Researcher: The target is the DNA-binding transcriptional regulator Cro from Arsenophonus: MYKSYVIKYFNSAAALARTLNINRASISTWNEIIPEKRALQIERITAGALTYDPALYIKSPFTQNKSSKTEYCNKETNIGLAKCENF

The starting nanobody, numbered sequentially along its chain, is: QVQLQESGGGLVQAGGSLRLSCAASGNIANINAEGWYRQAPGKERELVASINNGGFTIYADSVKGRFTISRDNAKNTVYLQMNSLKPEDTAVYYCAALALEFGSGGSPRLRAYNYWGQGTQVTVSS

Structure prediction before any mutation:
Amino acid sequence: MYKSYVIKYFNSAAALARTLNINRASISTWNEIIPEKRALQIERITAGALTYDPALYIKSPFTQNKSSKTEYCNKETNIGLAKCENF
Amino acid sequence: QVQLQESGGGLVQAGGSLRLSCAASGNIANINAEGWYRQAPGKERELVASINNGGFTIYADSVKGRFTISRDNAKNTVYLQMNSLKPEDTAVYYCAALALEFGSGGSPRLRAYNYWGQGTQVTVSS
Repeated sequence: MYKSYVIKYFNSAAALARTLNINRASISTWNEIIPEKRALQIERITAGALTYDPALYIKSPFTQNKSSKTEYCNKETNIGLAKCENF
Repeated sequence: QVQLQESGGGLVQAGGSLRLSCAASGNIANINAEGWYRQAPGKERELVASINNGGFTIYADSVKGRFTISRDNAKNTVYLQMNSLKPEDTAVYYCAALALEFGSGGSPRLRAYNYWGQGTQVTVSS
């Protein structure tokens, strides 16, 4: 999912940040291919008008997790929960 | 709340044209985008076309060049002009709206609500 396309759909980075319940500064740090978790969230919010394309997020074999655990934490949600996934 | 009223569906021969309409009423000030989705029997619902409140449009690849989405802001109505219809365009077509609304209690954060019409049947015969 491309950053410029998503910002165009929501009219601004500020409106996108409010919709995702994140700081606008977080969006400024995104590459043109947005974070995978945000792409999935945006697909759900837009009822598939913007689609998640897994081909954009193909990982190299070297970056595949060879240890049994990685931790990802989501700090900003509408329900105020910080969640860690794949610990 | 947003209410969506679809019209313009029906039976048409292949190569023909139809125009779908979706009139929005209720709390329409917060609509960010409107669109058309379709669902054929035994298939998942898919986006056909979307238009946001700034006029930005999205089309499914299967309909590009044949379908045009537009909006009449004076009538709060979104149109889908469907040209060069094919049998594979046969489906129930749904109007949908994405509203971005502040929650109660004055939060600066937006919540997203998807509203759906009842659907209108489009049948394209060979």

Modeller: All structures and binding effects discussed here are computed predictions, not measurements.

Researcher: The first round makes F56->E in the binder's CDR2 and R109->S in CDR3. F56 rests against target Y5, K8 and Y9, while R109 packs and hydrogen-bonds with target N21. Would this variant be preferred over the starting design?

Modeller: No, the starting design is predicted to bind far better. The variant has no reliable pose. Shortening side chains at two separate patches may sacrifice too much contact, though neither edit can be blamed alone.

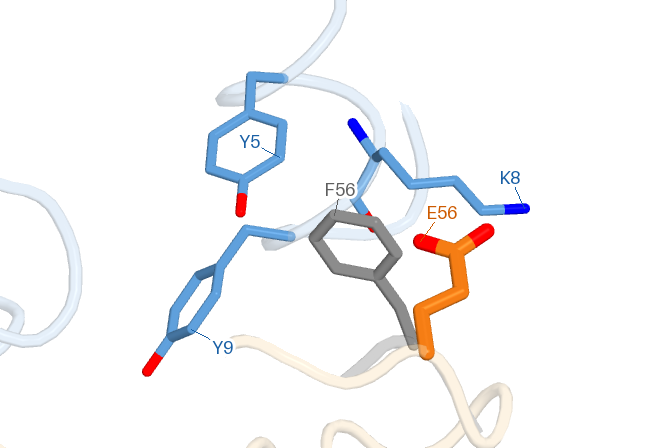
F56->E is overlaid on the earlier pose near target Y5, K8 and Y9, with the old side chain gray, the new one orange and target residues blue. These views use one predicted model apiece and draw its polar contacts as dashes; some don't hold up in repeat predictions, and the text doesn't count them.

Researcher: Next are S50->V and N52->W in CDR2. S50 grazes target Y9 and A49; N52 hydrogen-bonds to target N11 and the backbone of K8 and Y9. What does this do to binding?

Modeller: It greatly weakens predicted binding, leaving no trustworthy placement. Tryptophan probably cannot reproduce the small amide's hydrogen bonds, and valine may crowd the neighbouring space.

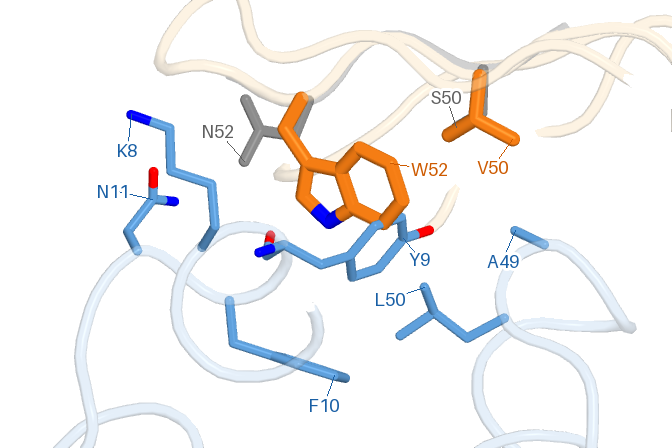
N52->W and S50->V are overlaid on the earlier pose near target K8, Y9, N11 and A49.

Researcher: In CDR3, G103 has no steady target contact and A112 only brushes target I45. Do G103->R and A112->P give the target a stronger partner?

Modeller: Yes, a stronger one by prediction, and this becomes the working design. P112 packs against target T19 and I45, and binder L98 now reaches I45 too. Proline may stiffen the loop while adding nonpolar surface. R103 makes no lasting contact, so its share is unclear.

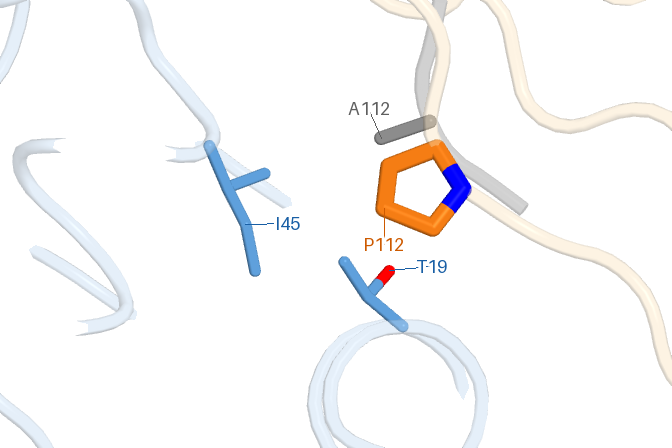
A112->P is shown beside target T19 and I45.

Researcher: CDR1's N32 now lightly touches target Y9, F10 and N11, and CDR2's I58 packs against target Y5 and Y9. After N32->D and I58->L, how well does the nanobody bind?

Modeller: Probably far less well, as no dependable pose emerges. Both edits preserve size, but one adds charge and the other moves a branch. The surface around target Y9 may be sensitive to either.

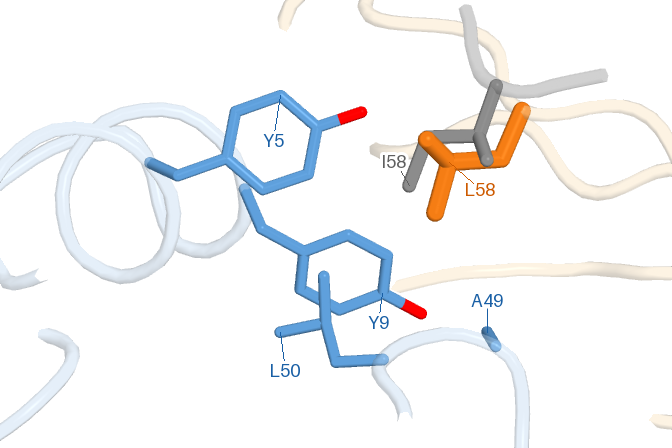
I58->L is shown near target Y5, Y9, A49 and L50.

Researcher: Take R109->Y with P112->A in CDR3. R109 leans on target N21, and P112 on target T19 and I45. Would the variant be preferred over the working design?

Modeller: No, neither is predicted to bind better, so the working design stays. Y109 packs against target R18 and N21, while A112 merely skims I45. The gain and loss may cancel, or both may be minor.

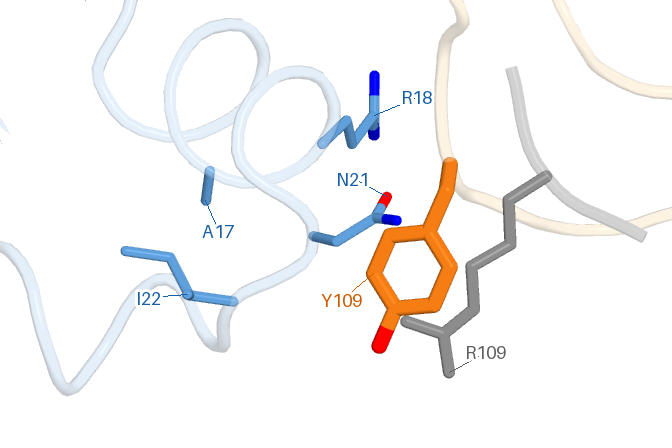
R109->Y is shown near target R18 and N21.

Researcher: In CDR2, N53 hydrogen-bonds to target N11, and F56 still covers target Y5, K8 and Y9. What do N53->D and F56->L do?

Modeller: They sharply weaken modelled binding. D53 hardly reaches N11, and L56 keeps only K8. Aspartate lacks asparagine's side-chain hydrogen donor, which could explain the lost bond, but the smaller leucine may matter too.

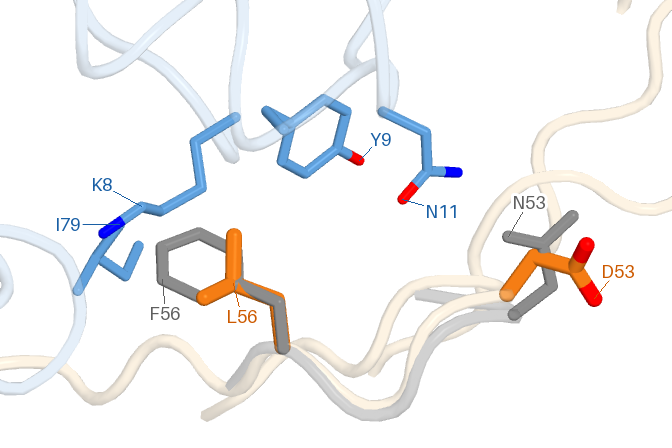
F56->L and N53->D are shown near target K8, Y9 and N11, with the old binder overlaid on the new pose.

Researcher: Now F56->D replaces that same ring, alongside P108->D at a CDR3 position with no steady target contact. Is this a stronger partner?

Modeller: Yes, it is predicted to be stronger, and both edits carry forward. D56 packs against target K8, D108 grazes target R18, and binder L110 gains target A15. That comes despite binder N52 losing its bond to N11 and I58 losing Y5. Acids near lysine and arginine may be electrostatically favorable, although no salt bridge appears. The ring at 56 is evidently dispensable here.

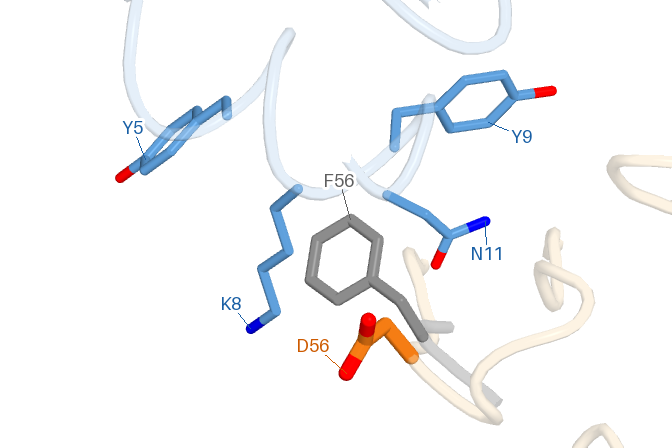
F56->D is shown near target Y5, K8, Y9 and N11.

Researcher: CDR2's S50 just touches target Y9 and A49, and I58 now packs only against Y9. How does binding fare after S50->M and I58->T?

Modeller: It is probably much poorer, and the pose is uncertain. Methionine may need more room than serine leaves, while threonine offers the target's tyrosine less nonpolar surface.

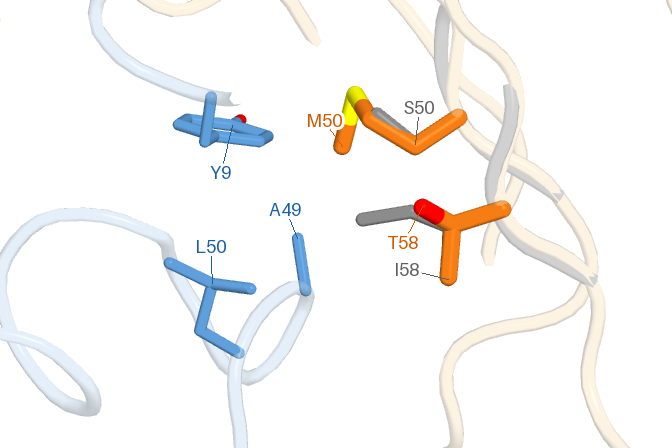
I58->T and S50->M are overlaid on the earlier pose near target Y9, A49 and L50.

Researcher: Consider D108->E and L110->R in CDR3. D108 brushes target R18; L110 packs against target A15 and R18 and shares a backbone hydrogen bond with R18. Would this be preferred?

Modeller: No, the working design is expected to bind far better, and the variant finds no convincing pose. Putting a positive charge against the target's arginine is a plausible cause, though the longer acid is not tested separately.

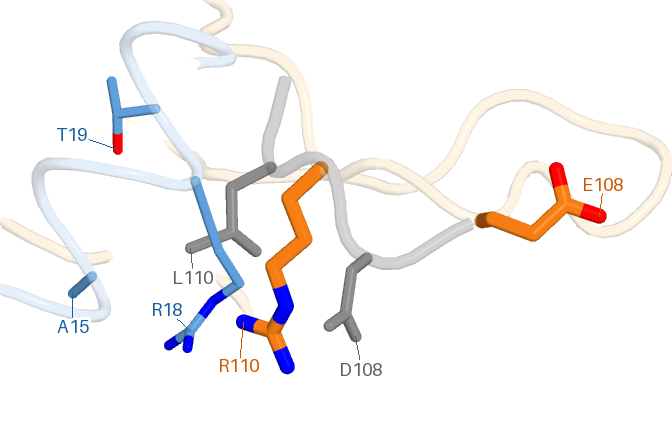
L110->R and D108->E are shown near target A15, R18 and T19.

Researcher: CDR2's N53 hydrogen-bonds to target N11, which G54 lightly touches. What is the effect of N53->H with G54->P?

Modeller: Predicted binding drops steeply, with no reliable placement. Proline restricts the backbone where glycine allows unusual angles, so it may distort the turn, and histidine may miss the asparagine's bond.

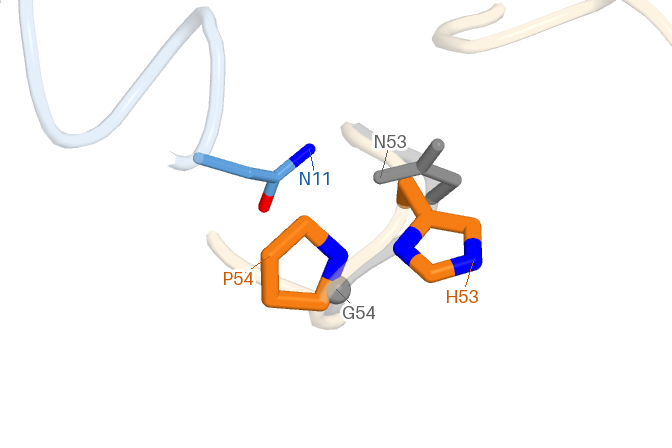
G54->P and N53->H are overlaid on the earlier pose beside target N11.

Researcher: The next pair is N53->Y and N114->Y. N53 has its bond to target N11, and CDR3's N114 bonds to the backbone of target I45. Does the target get a stronger partner?

Modeller: No, a much weaker one in the model. Y53 scarcely touches N11, though binder G54's backbone bonds to it. Y114 bonds to the backbone of target T46 and packs against T46 and A47. Binder L98 trades target I45 for Y9, and framework W116 loses A47. The larger rings seem to disturb a fit that their new contacts cannot replace.

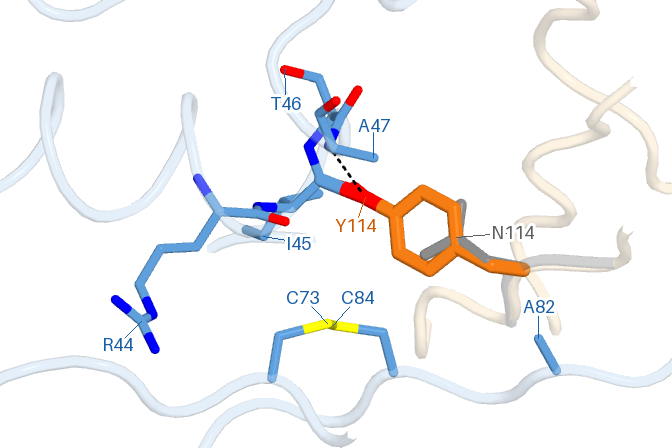
N114->Y is shown near target R44, I45, T46 and A47, with the old binder overlaid on the new pose.

Researcher: At this stage CDR1's N32 hydrogen-bonds to the backbone of target Y9, and CDR3's L110 lies against target A15 and R18, bonding backbone to backbone with R18. How well does it bind after N32->H and L110->Y?

Modeller: Probably better, and this is the new working design. Both hydrogen bonds survive, while H32 adds packing against target Y9 and F10, and Y110 adds target T19. Elsewhere, binder N52 bonds to N11, R109 bonds to N21 and L98 packs against Y9. The rings plausibly fill spare room without disturbing the polar anchors, though the credit cannot be divided.

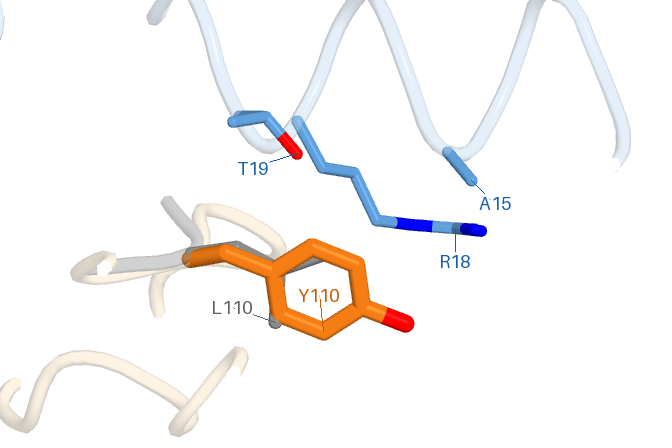
L110->Y is shown near target A15, R18 and T19, with the old binder overlaid on the new pose.

Researcher: In CDR3, R109 packs and bonds with target N21, whereas R111 has no steady target contact. Would R109->Y with R111->D be preferred?

Modeller: No, the prediction strongly favors the working design. The pose shifts, and neither new residue holds a contact. Y109 is tolerated in an earlier pairing, so the charge reversal at 111 or the changed surroundings may be upsetting the loop.

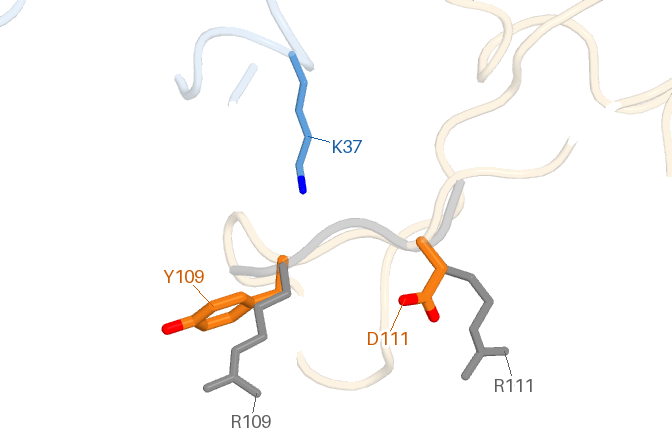
R109->Y and R111->D are shown with target K37, with the old binder overlaid on the new pose.

Researcher: CDR2's D56 rests on target K8, and CDR3's Y113 makes no lasting target contact. What do D56->L and Y113->P do to binding?

Modeller: They are predicted to weaken it greatly, and the binder shifts. L56 packs against target K8 and Y9, P113 against T46 and A47, binder I58 against A49 and F102 against R18. However, binder A33 and L98 lose Y9, and N52 loses its bond to K8's backbone. Proline may reshape CDR3 at the expense of those central contacts, and losing the acid may also cost something.

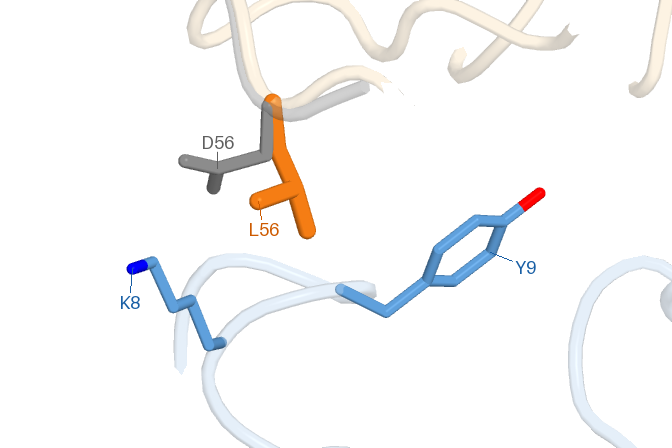
D56->L is shown near target K8 and Y9, with the old binder overlaid on the new pose.

Researcher: Then come S50->R and L98->I. CDR2's S50 skims target Y9 and A49, and CDR3's L98 packs against target Y9 and I45. Is the result a stronger partner?

Modeller: No, it is computed to be far weaker, without a credible pose. Arginine is probably too bulky at 50, and isoleucine's earlier branch may stop it spanning both target residues.

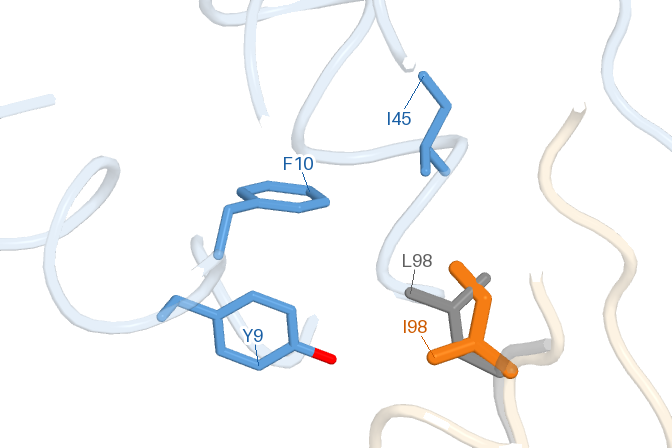
L98->I is overlaid on the earlier pose near target Y9, F10 and I45.

Researcher: In CDR3, R111 has no steady partner on the target, and P112 sits against target T19 and I45. What is binding like after R111->P and P112->S?

Modeller: Probably much worse. P111 makes no stable contact, and S112 only grazes I45. Binder Y110 gains a hydrogen bond to target R18, but R109 loses its bond to N21. Alanine at 112 is tolerated in an earlier pairing, so lost packing may matter less than moving the proline along the loop.

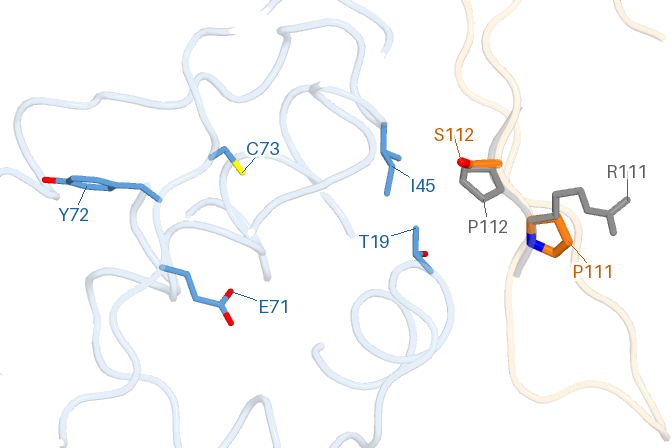
P112->S and R111->P are shown near target T19 and I45.

Researcher: Another pair is S50->K and P112->I, replacing CDR2's light touch on target Y9 and A49 and CDR3's packing against T19 and I45. Would it be preferred?

Modeller: No, the working design is predicted to bind much better, and the variant cannot be placed reliably. Every larger residue at 50 accompanies this result, suggesting a tight space, though always with a second edit. Isoleucine may also crowd position 112.

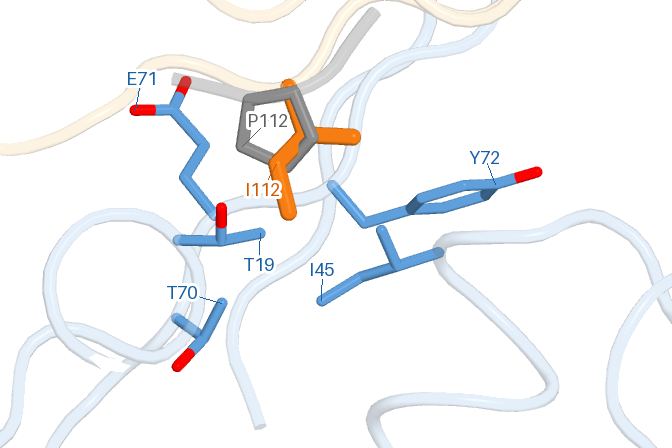
P112->I is overlaid on the earlier pose near target T19 and I45.

Researcher: CDR1's H32 bonds to the backbone of target Y9 and packs against Y9 and F10, while CDR3's Y113 lacks steady target contact. What do H32->N and Y113->T do?

Modeller: They severely weaken predicted binding and leave the pose unresolved. Asparagine at 32 is compatible with a pose in earlier designs, which casts suspicion on Y113->T. The tyrosine may support the loop's own shape.

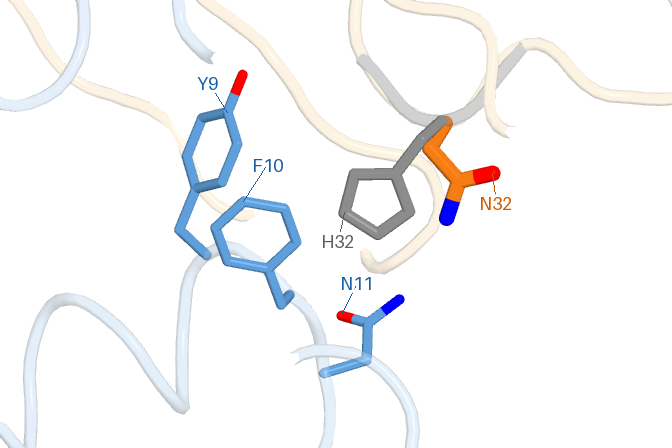
H32->N is overlaid on the earlier pose near target Y9, F10 and N11.

Researcher: Now Y113->T is paired with Y110->L in CDR3. Y110 covers target A15, R18 and T19 and shares a backbone bond with R18. Does this make a stronger partner?

Modeller: No, a far weaker one by prediction, again with no dependable pose. Leucine at 110 also serves in earlier designs, so the shared Y113->T is the likelier cause, although the contacts do not explain why.

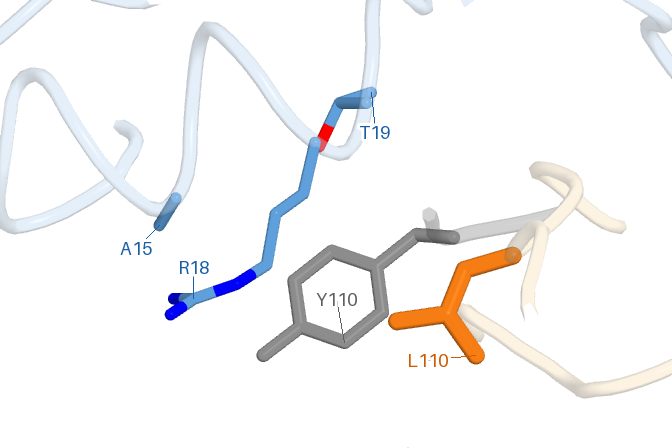
Y110->L is overlaid on the earlier pose near target A15, R18 and T19.

Researcher: Which design is best overall?

Modeller: The one carrying N32->H, F56->D, G103->R, P108->D, L110->Y and A112->P. It has a confidently modelled interface and is predicted to bind far better than the start.

Its sequence is: QVQLQESGGGLVQAGGSLRLSCAASGNIANIHAEGWYRQAPGKERELVASINNGGDTIYADSVKGRFTISRDNAKNTVYLQMNSLKPEDTAVYYCAALALEFRSGGSDRYRPYNYWGQGTQVTVSS

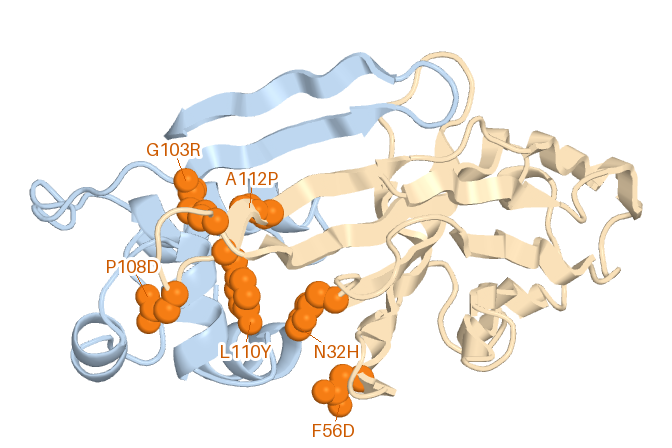
The final complex has the target in pale blue and the binder in pale orange, with side chains that differ from the start as orange spheres.

Researcher: What does this target want from a binder?

Modeller: The predictions favor close packing around target Y9 and F10, supplied by binder H32, A33, I58, L98 and L100, with small amides at 52 and 53 to bond to N11 and the nearby backbone. They favor aspartates at 56 and 108, near target K8 and R18. Along target A15 to N21, they favor tyrosine at 110 with its backbone bond, a long or aromatic side chain at 109, and a compact residue such as proline at 112, which also reaches I45. Binder N114 and framework Y37 bond to the target backbone from I45 to A47, while framework W116 and L47 cover A47 and A49.

They disfavor enlarging binder S50, replacing the asparagines at 52, 53 and 114, putting positive charge at 110, and adding proline at 54, 111 or 113. Binder R111 and Y113 seem worth keeping despite having no steady target contact. Because every round pairs two edits, these preferences for individual positions remain inferences.